# Design review: a minibinder against ribosomal protein uL22

The target is uL22, a protein of the bacterial large ribosomal subunit.

Target sequence: MLIKAETKFVHQSPQKLRVVADAVRGRSPQEATIFLKHLPHRGAKVILKVLKQAIANAVNNHNLNRDGLTFSSLQVNQGPTYKRSRAAARGRGHAIQKKTSHIKIILEAKDDQSTKSQARKTNKTNKNGSKS

Starting binder, 89 residues: SMTKVQVEFIEDVLEILDENPEIESPEEISDVVSDVFDDLVDEYPQYGHELVMFAHGLFGIINMKDPKRGFRRLLKMLREAYAEEEANN

Computed backbone of the complex, before any changes:
Amino acid sequence: MLIKAETKFVHQSPQKLRVVADAVRGRSPQEATIFLKHLPHRGAKVILKVLKQAIANAVNNHNLNRDGLTFSSLQVNQGPTYKRSRAAARGRGHAIQKKTSHIKIILEAKDDQSTKSQARKTNKTNKNGSKS
Amino acid sequence: SMTKVQVEFIEDVLEILDENPEIESPEEISDVVSDVFDDLVDEYPQYGHELVMFAHGLFGIINMKDPKRGFRRLLKMLREAYAEEEANN
């Protein structure tokens, strides 16, 4: 089962968000939550917000266990580019264009069936090959 | 080297904090760290992952009673590590 959360028009460049995304993509969603919470970066705060939305959607809307969630994807796509008439020149300088991003998180819920028998007595209504 | 970039990171943070003494709260210092991080990712894209891990390690210092002192101690350690690195090459 896939659970989605998305935010658009983030005022952070895709390059900066992807650096953070790459660091958390290999973690569990719960580990990623803790990591992002303690990362002093504006983009990390936005990714954390979207991740919390996805986890809450899984738990509240689908009654899933947050411990059984894994990342299916964490996508950072380019959004519109704002053009500014003056260059930012603070410290090392900023780019003269202001890029935006779209963030999409897809979580996957997994059922643990490796060593347990199924509850065959409760879920029998939905396993035929019929179509509607 | 990544050690040299870590030195640059902390030097840039301290320069901004020294020039702007009104910046004191953890939230404000976190924003400074975020700005320096973004600049260094632009300059050293090959160290993106290492920069994330390094910035993550700064969370404790940002939340200290005297963060500037914490950053200065870290800078001293990083400069000594870099000097050893250069001496062994």
């Amino acid at each position: 089962m896939l659970i989605k959360a998305e935010t658009k028009f983030v005022h952070q460049s895709p390059q900066k968000l992807r650096v953070v995304a790459d660091a958390v993509r290999g973690r569990s969603p719960q580990e990623a939550t803790i990591f992002l919470k303690h990362l002093p970066h504006r983009g990390a705060k936005v990714i954390l917000k979207v991740l919390k939305q996805a986890i809450a959607n899984a738990v509240n809307n689908h009654n899933l266990n947050r411990d059984g969630l894994t990342f299916s994807s964490l996508q950072v796509n380019q959004g519109p580019t704002y053009k500014r008439s003056r260059a930012a020149a603070r410290g090392r300088g900023h780019a003269i264009q202001k890029k935006t991003s779209h963030i999409k998180i897809i979580l996957e819920a997994k059922d643990d069936q490796s060593t347990k028998s199924q509850a065959r007595k409760t879920n029998k209504t939905n396993k035929n090959g019929s179509k509607s | 080297s990544m050690t040299k970039v870590q030195v640059e990171f902390i030097e840039d943070v301290l320069e901004i904090l020294d020039e702007n003494p009104e910046i004191e709260s953890p939230e404000e210092i976190s924003d400074v760290v975020s700005d320096v991080f973004d600049d260094l990712v632009d300059e050293y894209p090959q160290y993106g992952h290492e920069l994330v891990m390094f910035a993550h390690g700064l969370f404790g210092i940002i939340n200290m009673k005297d963060p500037k002192r914490g950053f200065r101690r870290l800078l001293k350690m990083l400069r000594e590590a870099y000097a050893e690195e250069e001496a062994n090459n």

Every structure and outcome here comes from a computational prediction, and binding has not been measured.

The site on the target combines a nonpolar patch, made of V19, A23, F35, L39 and P40, with the histidines H38 and H41 and the basic residues K16 and R42. The starting binder meets it with helices 2 and 3.

Helix 2 supplies most of the polar contacts. Binder D31 and D35 form salt bridges with target R42, and binder D42 forms one with target K16. Binder S34 hydrogen-bonds to the backbone of target R42, and binder D38 to target H41. Helix 3 is mainly a packing surface, laying V52, M53, H56, F59 and I62 across the target's nonpolar patch and H38.

Each variant is made from, and compared with, the best design so far, called the baseline.

## 1. E24K and A81L

Together, E24K and A81L are predicted to be neutral, and the baseline stays as it is. Binder position 24 lies in a loop and position 81 in helix 4, and neither has a lasting contact with the target before or after. The charge reversal and the larger nonpolar side chain probably sit too far from the interface to matter.

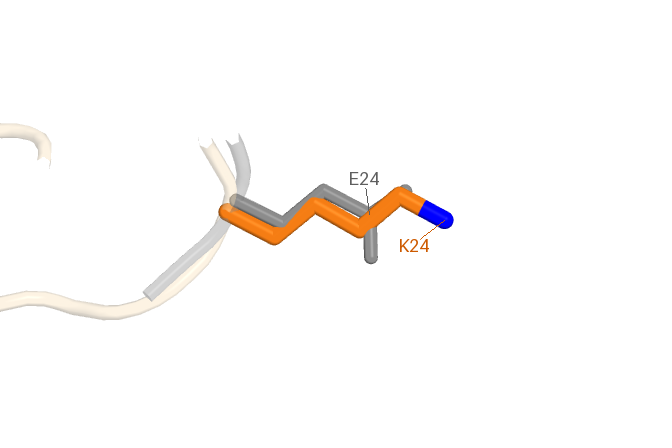
The binder edit E24K, with the old side chain in gray and the new one in orange; target residues, blue in close-ups, are too distant to appear here. Only one of the repeated predictions is pictured each time, with dashes for its possible hydrogen bonds; the text goes by what most predictions agree on, which may be fewer bonds.

## 2. D42Q

With D42Q, predicted affinity is lower, so the edit is dropped. Binder D42, on helix 2, pairs with the positive charge of target K16, whereas the glutamine finds no steady partner. Binder F37 gains a contact with target V19, but this apparently does not make up for the lost salt bridge.

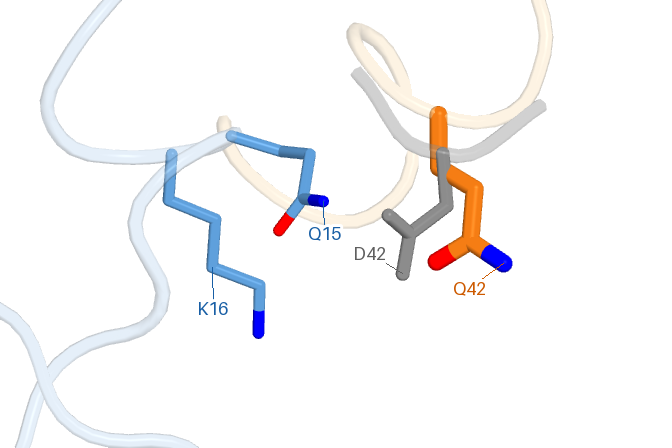
The binder edit D42Q beside target Q15 and K16.

## 3. M53W and F59P

The variant carrying M53W and F59P ranks far worse and is set aside. In the baseline, these helix 3 residues rest against target F35 and H38, respectively. The variant cannot be placed on the target with confidence, so its contacts are unknown. Proline may distort the helix and tryptophan may crowd target F35, but the two effects cannot be separated.

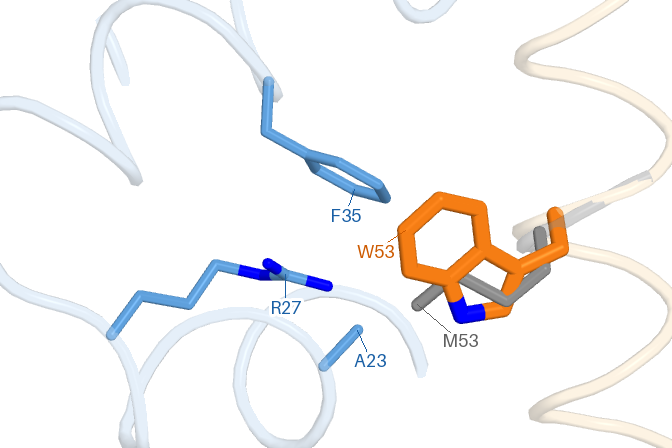
The binder edit M53W with target A23, R27 and F35.

## 4. D35Q and L40E

Combining D35Q and L40E on helix 2 leaves the ranking about the same, and neither is kept. Binder position 35 trades its salt bridge with target R42 for a hydrogen bond, while position 40 stays out of steady contact. Elsewhere, binder V41 settles against target K16, and binder D31 stops packing against target R42. The charge at binder position 35 seems dispensable, perhaps because glutamine still engages the arginine.

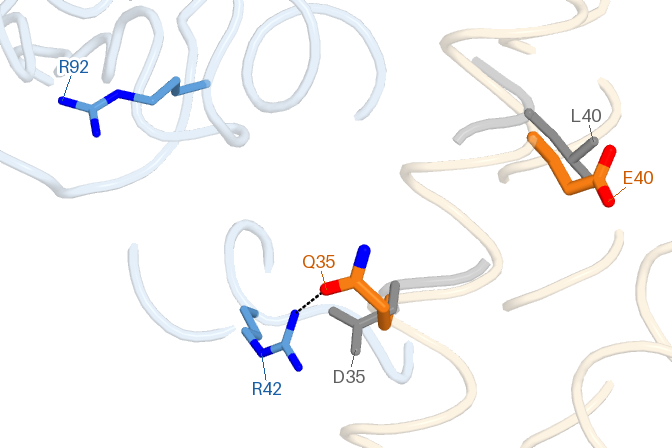
The binder edits D35Q and L40E with target R42 and R92.

## 5. G60P

G60P has a neutral predicted effect and is not carried forward. Neither residue at this helix 3 position engages the target. Binder S30 gains a contact with target P40, and binder D31 a salt bridge with target K45, yet the ranking hardly moves. Proline usually disturbs a helix, and the contacts do not explain why it is tolerated here.

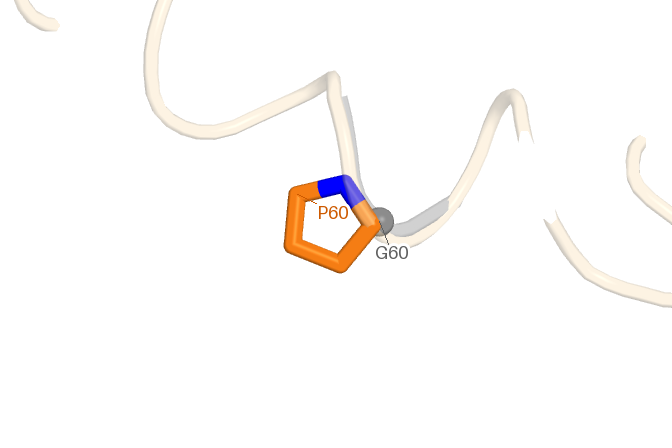
The binder edit G60P, with no target residue near enough to draw.

## 6. D12M and F59L

The pair D12M and F59L is predicted to be deleterious, so the baseline stands. Binder position 12, in helix 1, makes no stable target contact in either form. At position 59, leucine still touches target H38, as phenylalanine does. An aromatic ring may fit against the histidine better, although an indirect effect of D12M cannot be excluded.

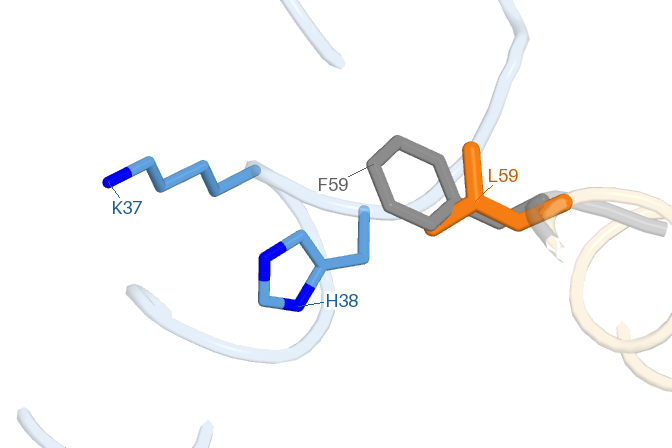
The binder edit F59L next to target K37 and H38.

## 7. D38S

Predicted affinity is much lower with D38S, and the edit is rejected. Binder D38, on helix 2, lies against target K16 and hydrogen-bonds to target H41. With serine, no reliable bound arrangement emerges. The shorter, uncharged side chain probably cannot span these partners, and it removes a negative charge from a basic part of the site.

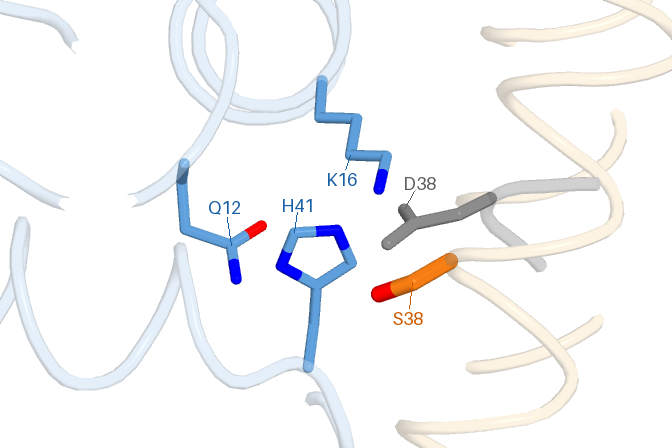
The binder edit D38S among target Q12, K16 and H41.

## 8. H56L

H56L ranks far worse than the baseline and is discarded. Binder H56, on helix 3, nestles among target F35, H38 and L39 and hydrogen-bonds to the backbone of that F35. Leucine keeps the same neighbors but cannot make the bond, and binder V52 also loses touch with target A23. The likely lesson is that nonpolar bulk cannot replace a hydrogen bond that helps position the helix.

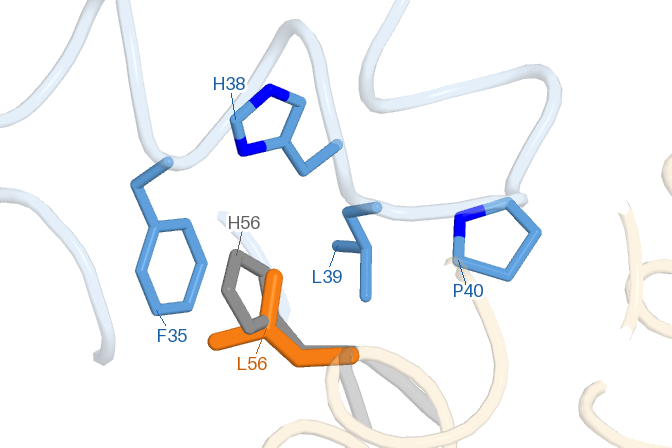
The binder edit H56L against target F35, H38, L39 and P40.

## 9. V41N and F59S

Making V41N and F59S together is predicted to be strongly deleterious, and the baseline is unchanged. Binder V41, on helix 2, only grazes target Q15, K16 and V19, while binder F59 leans on target H38. The variant's placement is too uncertain for its contacts to be read. Both edits replace nonpolar side chains with polar ones, and either or both could be responsible.

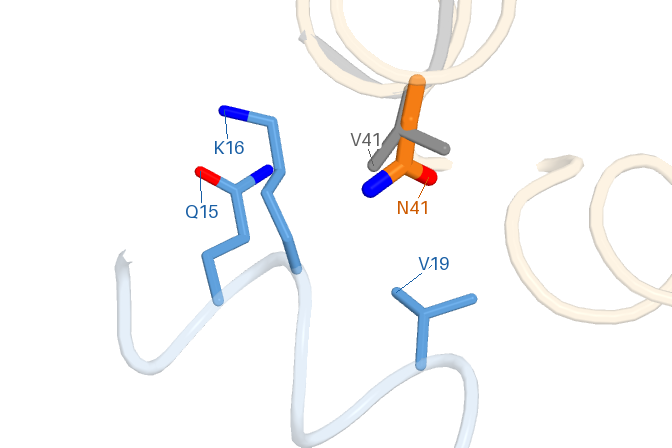
The binder edit V41N, with the variant overlaid on the baseline's pose, near target Q15, K16 and V19.

## 10. V41L and N63Q

The variant with V41L and N63Q ranks far better and becomes the baseline, carrying both edits forward. Where valine hardly reaches the target, binder L41 packs against target K16 and V19. Position 63, on helix 3, has no persistent contact before or after. Elsewhere, binder S30 meets target P40, binder D31 forms a salt bridge with target K45, and binder D38 hydrogen-bonds to target Q12.

Leucine's extra reach plausibly fills a gap beside the target's valine and the nonpolar stem of its lysine. This variant alone, however, cannot divide the credit between the edits.

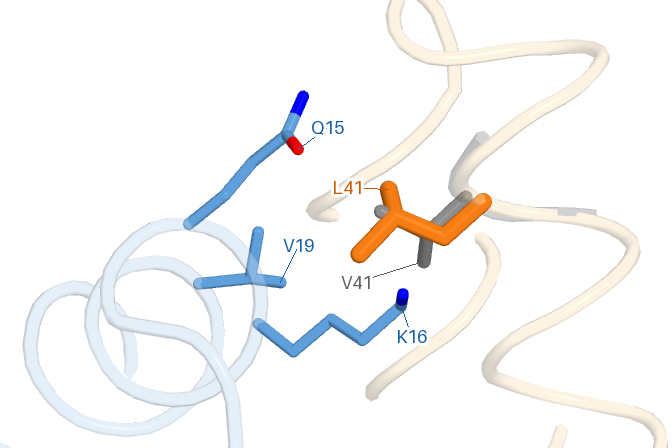
The binder edit V41L with target Q15, K16 and V19.

## 11. D12W and V33Y

D12W with V33Y lowers predicted affinity sharply, and both are dropped. In the baseline, binder V33 on helix 2 sits against target P40, while binder D12 has no steady partner on the target. The variant yields no trustworthy complex. Tyrosine may be too large for the space beside the proline, but the tryptophan could also contribute.

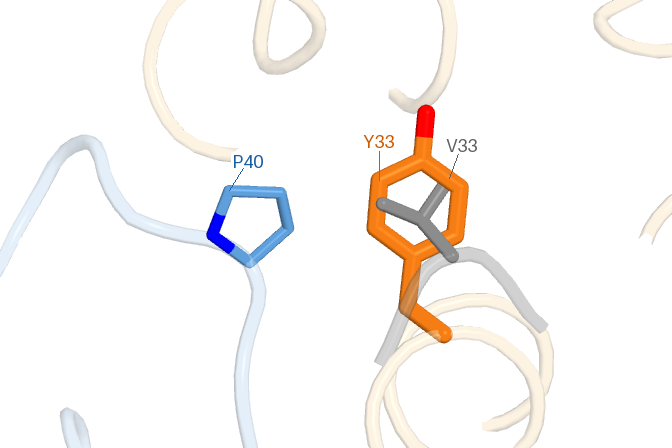
The binder edit V33Y beside target P40.

## 12. V52W

V52W is predicted to be highly deleterious and is not kept. Binder V52, on helix 3, fits among target V19, F35 and L39, and with tryptophan there the binder has no well-defined position on the target. Since both residues are hydrophobic, size is the probable cause: the large ring system may hold the surfaces apart.

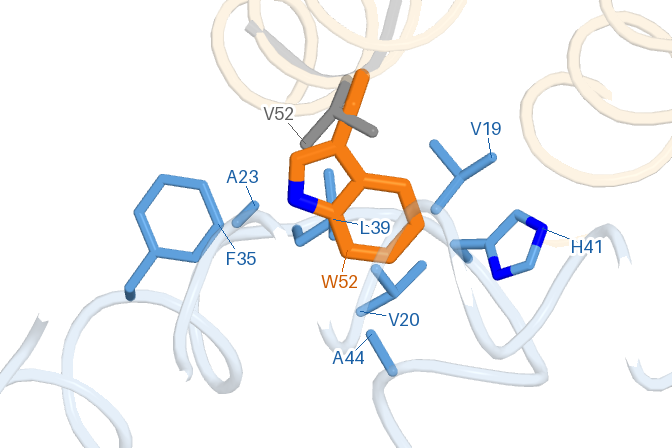
The binder edit V52W, with the variant overlaid on the baseline's pose, among target residues including V19, A23, F35 and L39.

## 13. A55E

With A55E the design ranks far worse, leaving the baseline in place. Binder A55, on helix 3, lightly brushes target L39 and P40, and the glutamate variant cannot be confidently positioned. A long, charged side chain would probably have to shed water against these nonpolar residues without a compensating salt bridge.

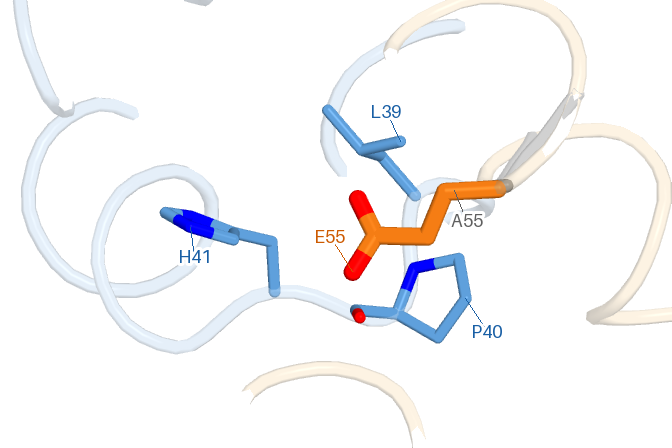
The binder edit A55E, with the variant overlaid on the baseline's pose, near target L39, P40 and H41.

## 14. A55T

A55T is predicted to be beneficial and joins V41L and N63Q in the baseline. Threonine turns alanine's marginal contact into packing against target L39 and P40. It is uncharged and only modestly larger, which seems to let it fill the available space without crowding.

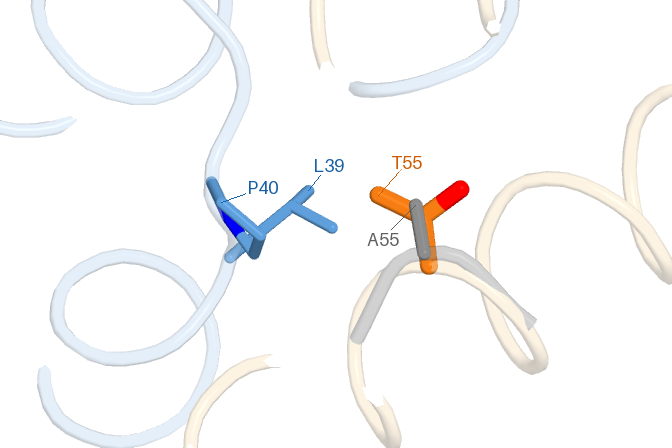
The binder edit A55T against target L39 and P40.

## 15. K76E

K76E gives lower predicted affinity and is left out. Binder position 76, in helix 4, has no consistent target contact as either lysine or glutamate, so the contacts do not account for this result.

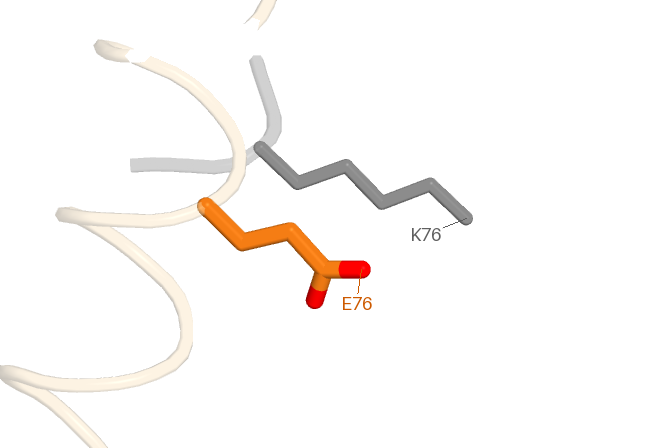
The binder edit K76E, with no target residue close enough to show.

## 16. L41V

L41V, which restores the starting residue, ranks far worse, so leucine stays. Binder L41 reaches both K16 and V19 of the target, whereas valine holds on to K16 alone. Because binder Q63 and T55 remain in place, this variant isolates position 41. It supports the inference that leucine, probably by reaching target V19, drives much of the gain in variant 10.

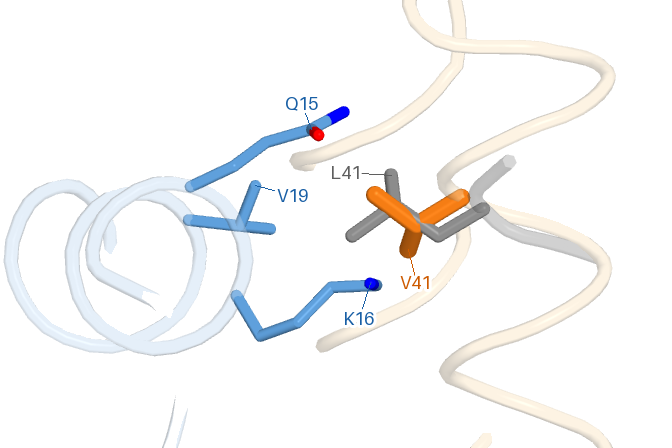
The binder edit L41V with target Q15, K16 and V19.

## The final design and what the target favors

The best design is variant 14, which carries V41L, A55T and N63Q. It ranks far better than the starting binder, and its interface is predicted with confidence. N63Q is never tested alone, so its own value is unknown.

Final binder: SMTKVQVEFIEDVLEILDENPEIESPEEISDVVSDVFDDLLDEYPQYGHELVMFTHGLFGIIQMKDPKRGFRRLLKMLREAYAEEEANN

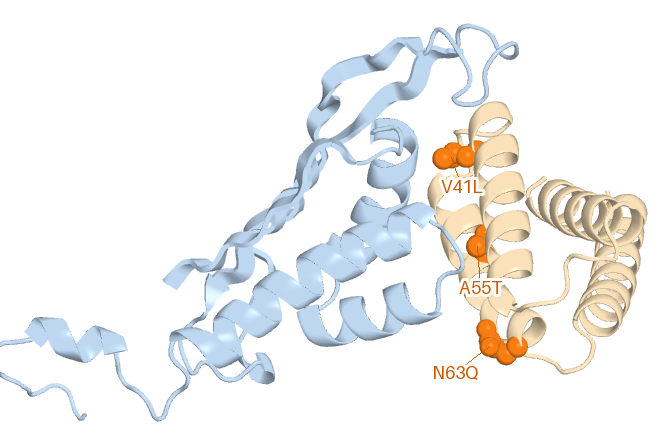
The whole final complex, with the target in pale blue, the binder in pale orange and the side chains changed by V41L, A55T and N63Q as orange spheres.

The predictions favor closely sized, uncharged side chains over the target's nonpolar patch. Binder position 41 does best with leucine against target K16 and V19, and position 55 with threonine against target L39 and P40. Position 52 suits a compact valine among target V19, F35 and L39. Binder V33, M53 and F59 are reasonable to retain, although the evidence for them comes only from paired edits.

Around that packing, the predictions favor specific polar partners: binder H56 bonded to the backbone of target F35, binder D38 between target Q12, K16 and H41, and binder D42 paired with target K16. Binder D31, S34 and D35 engage target R42, and position 35 appears to accept a neutral hydrogen-bonding residue as well.

The changes to avoid, by these predictions, are a bulky ring at binder position 52, a long charged side chain at 55, a shorter side chain at 41, and loss of the hydrogen bonds or salt bridge at 38, 42 and 56. What they reward is modest, uncharged growth where a side chain falls just short of the target's nonpolar surface.